# Recognizing a mixed aromatic and charged surface on a DUF2019 protein

A surface that mixes oily and charged side chains poses a double problem: a partner must cover the nonpolar groups without stranding the polar ones beside them. Here that surface belongs to a DUF2019 domain-containing protein from Hyphomicrobiales, and the partner is a 92-residue minibinder that meets it mainly with its third and fourth helices.

Target sequence: MTRTKLASMSVPQLVELFTAIGLNQYTARMGDDIAKYNRLFDEMTLVVGELQRRAGDQRSALIKLYDHPNIQVRLAAAKKTLALAPSQARQLIEAVAGSGQPVYAGDAGMCLWALDQGIFKPA

Starting binder: MTKKEVIEKFIKNLREKAGLTDEKSLEKLRKALKKEAERKDNEEAVMNIDDTVVRTAKDNGLKGEADMVELNDLIREFLLLLYEVKEEEAKQ

This is the structural model for those sequences.
Amino acid sequence: MTRTKLASMSVPQLVELFTAIGLNQYTARMGDDIAKYNRLFDEMTLVVGELQRRAGDQRSALIKLYDHPNIQVRLAAAKKTLALAPSQARQLIEAVAGSGQPVYAGDAGMCLWALDQGIFKPA
Amino acid sequence: MTKKEVIEKFIKNLREKAGLTDEKSLEKLRKALKKEAERKDNEEAVMNIDDTVVRTAKDNGLKGEADMVELNDLIREFLLLLYEVKEEEAKQ
């Protein structure tokens, strides 16, 4: 995945790519493949960076993913939009933390704690 | 404190407070924590640290809810100190 390739994609295509990466992250996370999860995290970071670089900061296009059926996609979208929609994104992360979903409830709880401690600094 | 000292304090706490006494497991964990302490993306690092510590603990028989609550407290103490040190280093 290259920045030149990402720069040629439309915003809807970037959202589709974000979603595909998130679905693959779910499989990697539940299959305990941390190395794959990390490579996908880095790829997602590039996609989010391209959206952010676009005029008007197009990361807002990820907010529609708050309703996606896959929990990793929802959580990733919320995390990547905290600077833009802090109340809405946090509300979603809180819902995941309280959901009882294995792995993801813990991930969301740690995320909320890290936000509160200033360890995570959404920009 | 240094990142190395924060990691060693955490290893000591895992051994002494959580009962994680398998030294081979602790050495593997120490190496993983050193790697994650240098990771630039804090979200990714925190997830990796949490997952690795919890997995190591479970592999060594720490599986009850009370054990996991205490382990989570130790992990959060470690993260707080680690990122305090990393922020101080970034200002230099």

All structures and effects below are model predictions, untested by experiment. Each design makes two swaps in the template, the best binder so far, and is compared with it.

## 1. R76E and E87N

Binder R76 lies against target M110 and W113, while binder E87 forms a salt bridge with target K121. The swaps are predicted to weaken binding. The new glutamate keeps only the tryptophan contact, and the asparagine scarcely reaches the lysine. Either lost cover or lost charge pairing could be responsible.

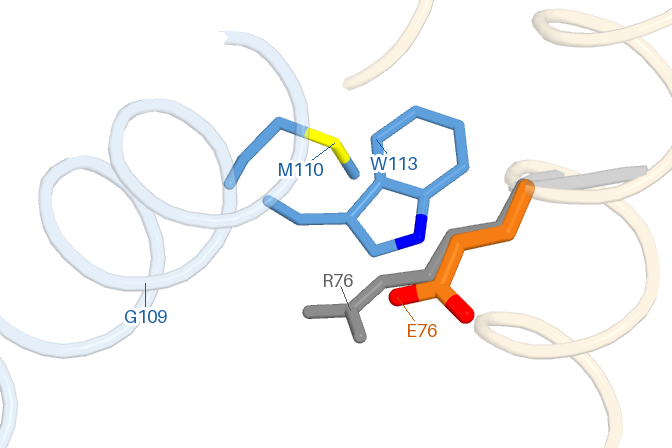
R76E beside target G109, M110 and W113, with the old side chain gray, the new one orange and target residues blue. In every panel, a dashed line is a polar contact in that particular model; the text goes by what most predictions agree on, which may be fewer bonds.

## 2. R55M and L79E

Binder R55 pairs with target D32, and binder L79 rests on target M110 and W113. With these swaps, predicted binding appears greatly diminished. The methionine finds no lasting partner, the glutamate only grazes target W113, and the binder settles differently. A carboxylate is probably a poor cover for this nonpolar patch.

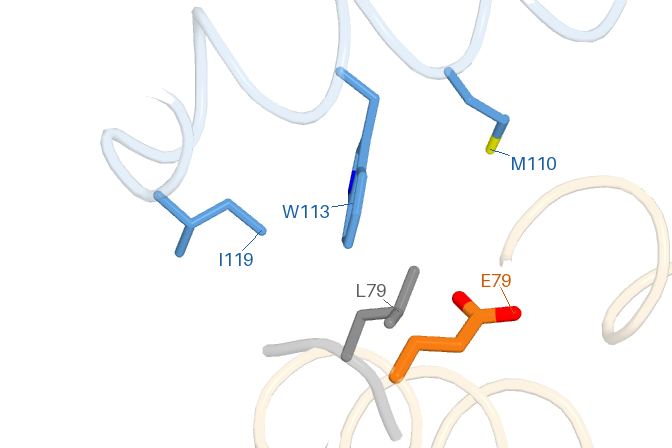
L79E with target M110, W113 and I119.

## 3. D41Y and D50I

Binder D41, in a loop, touches target F41; binder D50 touches target M110 near the like-charged D107. The model says the swaps sharply weaken the interface. Isoleucine keeps the methionine contact, but tyrosine makes no stable one. The binder moves, and its E43 loses salt bridges to target K79 and K80, which may outweigh any relief of repulsion.

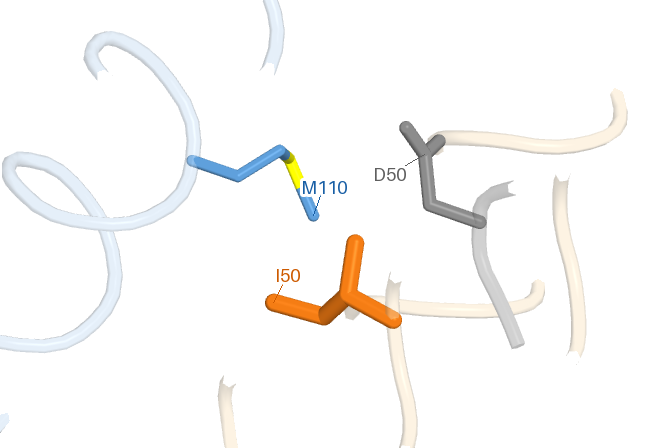
D50I with target M110.

## 4. E43V and L79F

Binder E43 touches target F41 and F120 and pairs with target K79 and K80; binder L79 covers target M110 and W113. This design is expected to engage the target far less tightly than the template. Valine reaches target C111 and F120 but cannot form salt bridges. Phenylalanine keeps leucine's partners, though its ring may fit them less well.

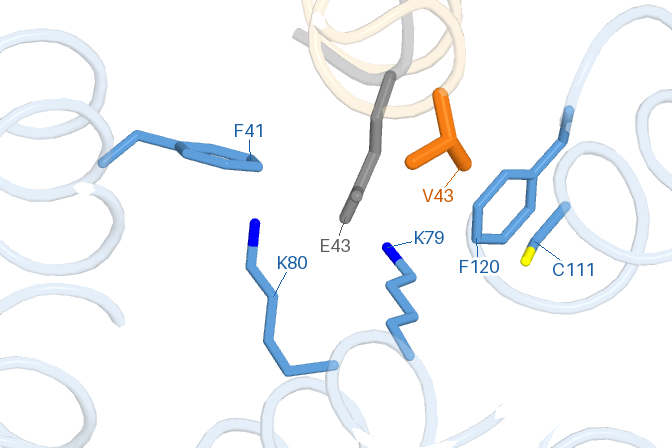
E43V with target F41, K79, K80, C111 and F120.

## 5. N42E and L80K

Binder N42 hydrogen-bonds to the backbone of target I119, and binder L80 meets target W113 and Q117. Carrying these swaps, the binder is predicted to be about as strong as the template. The backbone bond and glutamine contact disappear, but glutamate still touches target F120 and lysine still touches W113. Lysine's hydrocarbon stem plausibly stands in for leucine.

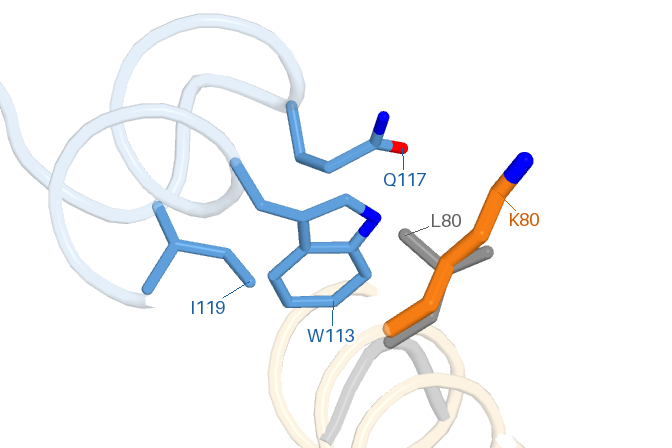
L80K with target W113, Q117 and I119.

## 6. E44L and Y83L

Binder E44 touches target N38 and F41 near the acidic D42, while binder Y83 leans on target I119. The swaps weaken predicted binding. Binder L44 adds target Y37 and removes the repulsion, which looks favorable. Binder L83 still touches target I119, but binder N42 loses its bond to that backbone, so the cost may lie at this loop.

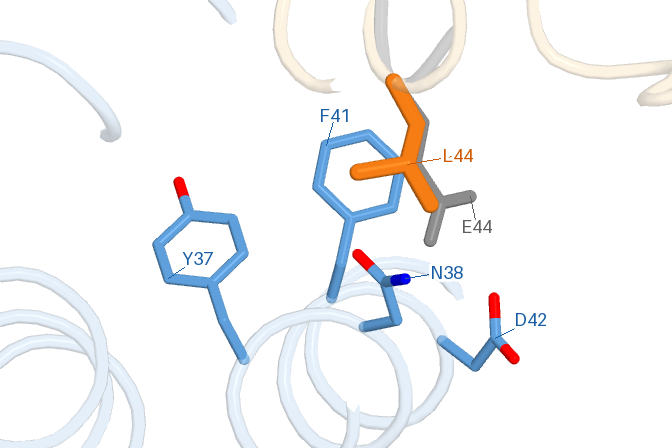
E44L with target Y37, N38, F41 and D42.

## 7. R55L and R76L

Binder R55 pairs with target D32, and binder R76 lies across target M110 and W113. With both replaced, modelled binding appears diminished. Binder L55 touches target D32 and I34, and binder L76 keeps the arginine's partners. The added nonpolar contact may not repay the lost salt bridge and the removal of two positive charges.

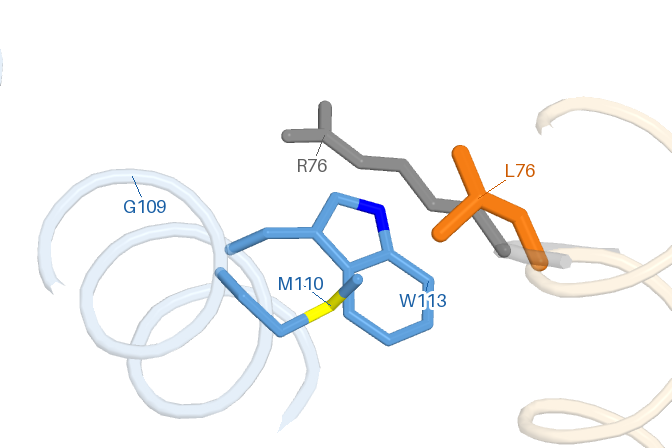
R76L with target G109, M110 and W113.

## 8. E44L and M47Q

Binder E44 sits on target N38 and F41 near D42, and binder M47 touches only target Y37. The model says the swaps strengthen the interface, and this design becomes the template. Leucine again covers target Y37, N38 and F41. Glutamine hydrogen-bonds to target Y37 and reaches R29 and D107, where a neutral amide plausibly suits both charges. Since E44L also appears in design 6, its partner swap evidently matters.

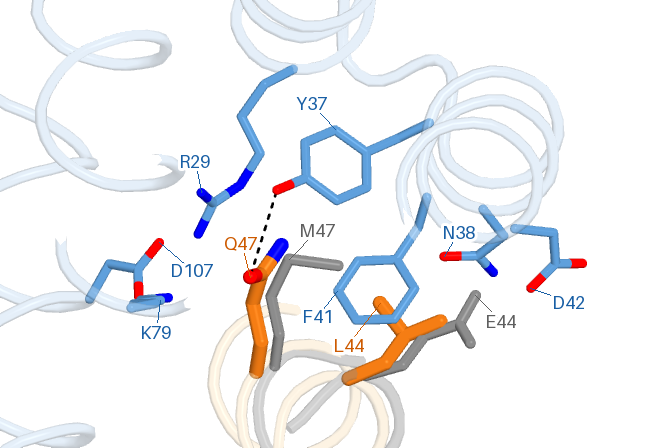
M47Q and E44L with target R29, Y37, N38, F41, D42, K79 and D107.

## 9. N48Y and L79M

Binder N48 hydrogen-bonds to target N38, and binder L79 spans target M110 and W113. This design is predicted to hold the target much less tightly than the template. Tyrosine touches target I34 and N38 without the hydrogen bond, while methionine loses target M110. Both likely give up a close fit.

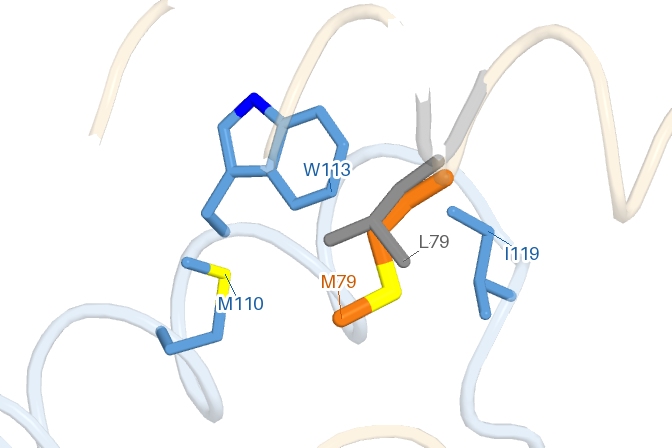
L79M with target M110, W113 and I119.

## 10. L44F and D50S

Binder L44 covers target Y37, N38 and F41, and binder D50 touches target M110. With these swaps, the binder is probably no different from the template in predicted strength, and the template stays. Both new residues keep the same partners, suggesting room for a ring at binder position 44 and no need for charge at 50.

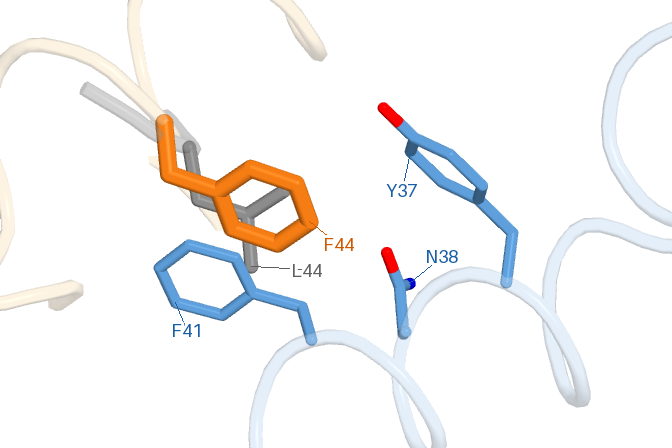
L44F with target Y37, N38 and F41.

## 11. L44D and D51F

Binder L44 lies on target Y37, N38 and F41; binder D51 pairs with target R29. The swaps are computed to weaken binding. Aspartate bonds to target T45 and K80 but leaves Y37 and N38, and binder E43 loses its own bridge to target K80. Phenylalanine touches target R29, D32, I34 and Y37, a broad contact that may not replace the ion pair.

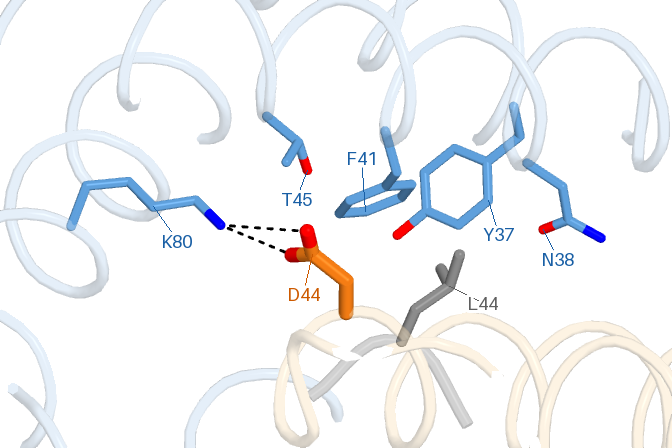
L44D with target Y37, N38, F41, T45 and K80.

## 12. Q47M and L79Y

Binder Q47 hydrogen-bonds to target Y37 between R29 and D107; binder L79 contacts target M110 and W113. In their absence, predicted binding appears severely diminished. Methionine loses the hydrogen bond and target D107, while tyrosine trades target M110 for I119. Every replacement of binder L79 has accompanied a large predicted loss, suggesting that leucine's shape matters, although none is tested alone.

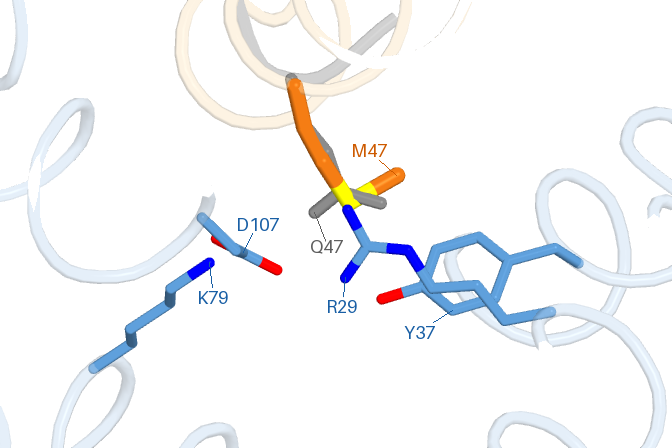
Q47M with target R29, Y37, K79 and D107.

## 13. N48F and R55F

Binder N48 bonds to target N38, while binder R55 now only brushes target D32 and I34. The model says the swaps greatly weaken the interface. Binder F48 touches target N38 and F41, and F55 touches target D32 and I34. The hydrogen bond goes, and binder D41 and E43 leave target F41, perhaps displaced by the ring at 48.

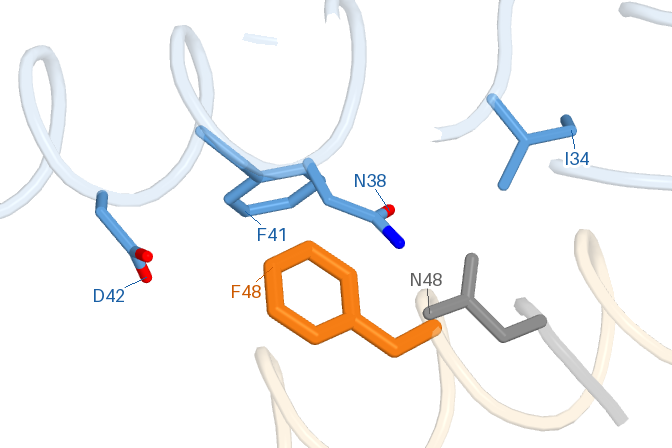
N48F with target I34, N38, F41 and D42.

## 14. E43W and R76M

Binder E43 touches target F41, K79 and F120 and pairs with K80; binder R76 covers target M110 and W113. This design is expected to engage the target about as tightly as the template, which stays. Tryptophan lies against target K79, L82 and F120, and methionine keeps W113. A large nonpolar surface may compensate for the lost salt bridge.

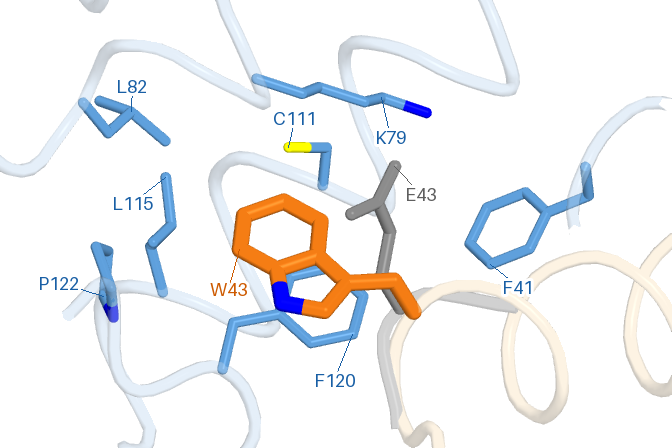
E43W with target F41, K79, L82, C111, L115, F120 and P122.

## 15. L44Q and R55M

Binder L44 covers target Y37, N38 and F41, and binder R55 skims target D32 and I34. So altered, the binder is predicted to roughly match the template, and neither swap is kept. Glutamine retains target F41 and hydrogen-bonds to N38, plausibly offsetting the lost Y37 contact. Methionine touches target D32; its tolerance here points toward L79E as the larger problem in design 2.

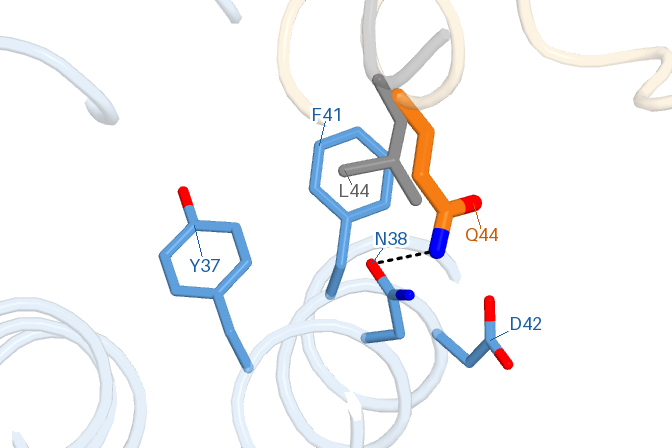
L44Q with target Y37, N38, F41 and D42.

## 16. D50T and Y83H

Binder D50 touches target M110, and binder Y83 rests on target I119. The swaps improve predicted binding, and this design becomes the template. Both keep their partners. Elsewhere, binder Q47 gains a hydrogen bond to target K79 and binder V46 reaches target A114, while binder E87 releases target K121. A neutral threonine and a smaller ring may seat the helices better, but their contributions cannot be separated.

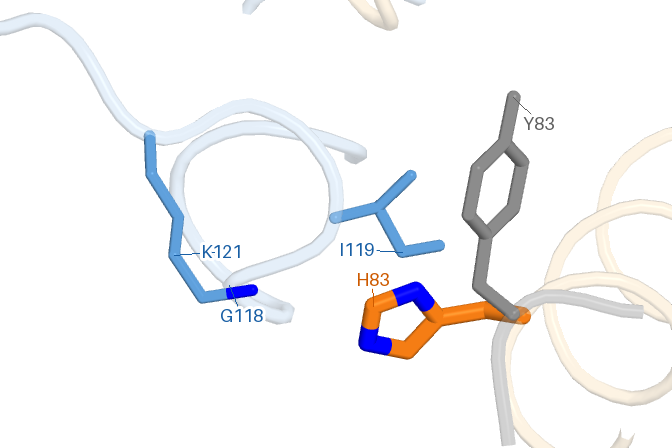
Y83H with target G118, I119 and K121.

## 17. N48D and L80G

Binder N48 bonds to target N38; binder L80 meets target W113 and Q117. With these swaps, modelled binding appears much diminished. Aspartate keeps the hydrogen bond but adds charge, and glycine hardly contacts target W113 or I119. Unlike the lysine of design 5, glycine offers no side chain and tends to destabilize helices, making it the likelier cause.

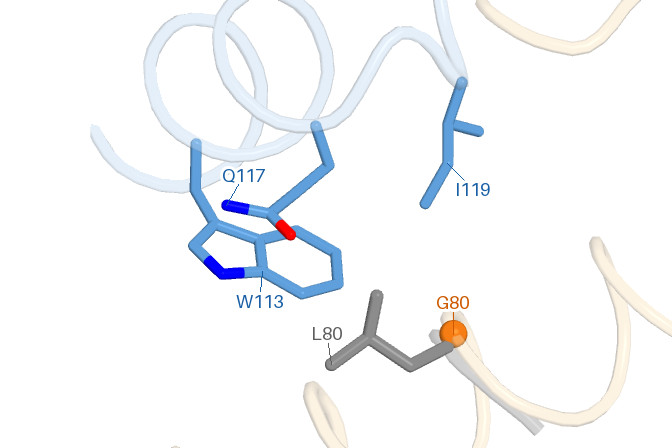
L80G with target W113, Q117 and I119.

## 18. L44T and H83M

Binder L44 spans target Y37, N38 and F41, and binder H83 touches target I119. The model says the swaps markedly weaken the interface. Threonine reaches only target F41, perhaps being too short. Methionine keeps target I119, but binder N42 loses its backbone bond there, as in design 6, hinting that a ring at binder position 83 helps hold this region.

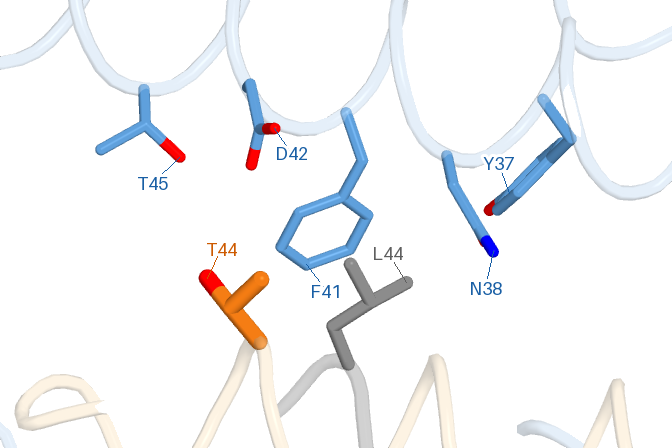
L44T with target Y37, N38, F41, D42 and T45.

## 19. E43R and D51N

Binder E43 pairs with target K80, and binder D51 pairs with target R29 near D107. This design is predicted to engage the target far less tightly than the template. Arginine bonds to the backbone of target K79 but faces the positive K80, while asparagine keeps only a hydrogen bond to target R29. Losing both salt bridges and adding repulsion probably explains the drop.

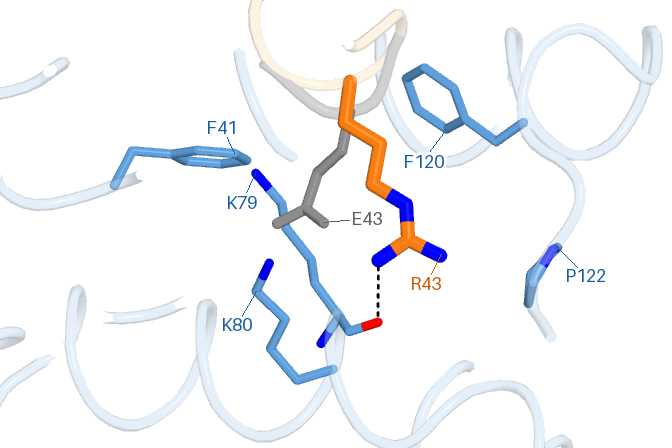
E43R with target F41, K79, K80, F120 and P122.

## What the target asks of a binder

Design 16 is the best overall, carrying E44L, M47Q, D50T and Y83H. It is predicted to bind better than the starting binder, with a confidently modelled interface.

Final binder: MTKKEVIEKFIKNLREKAGLTDEKSLEKLRKALKKEAERKDNELAVQNITDTVVRTAKDNGLKGEADMVELNDLIREFLLLLHEVKEEEAKQ

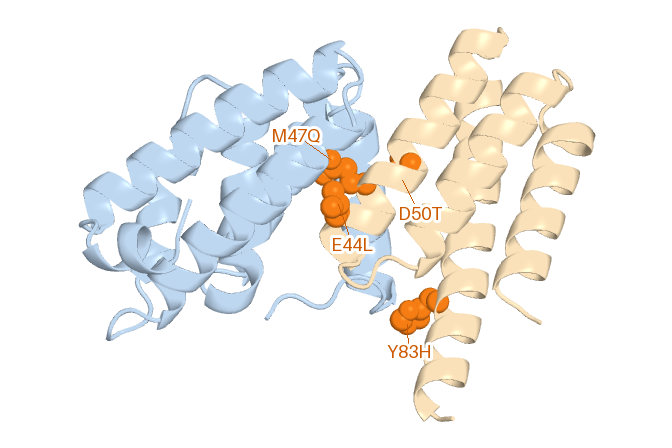
The final complex, with the target pale blue, the binder pale orange and side chains that differ from the start as orange spheres.

Since swaps come in pairs, single-position preferences remain inferences. Over target M110 and W113, the predictions favor leucine at binder position 79, flanked by long side chains at 76 and 80 and a small polar residue, such as threonine, at 50. Beside target I119, they favor a ring at binder position 83.

Around target Y37, N38 and F41, they favor leucine at binder position 44, with phenylalanine or glutamine tolerated, and hydrogen-bonding amides at 47 and 48. Acids at binder positions 43 and 51 complement target K80 and R29, although tryptophan can serve at 43.

On the binder, the predictions argue against replacing L79, and against positive charge at 43, short side chains at 44, aromatic rings at 48 and glycine at 80. Added hydrophobic contact alone is no reliable route to tighter predicted binding.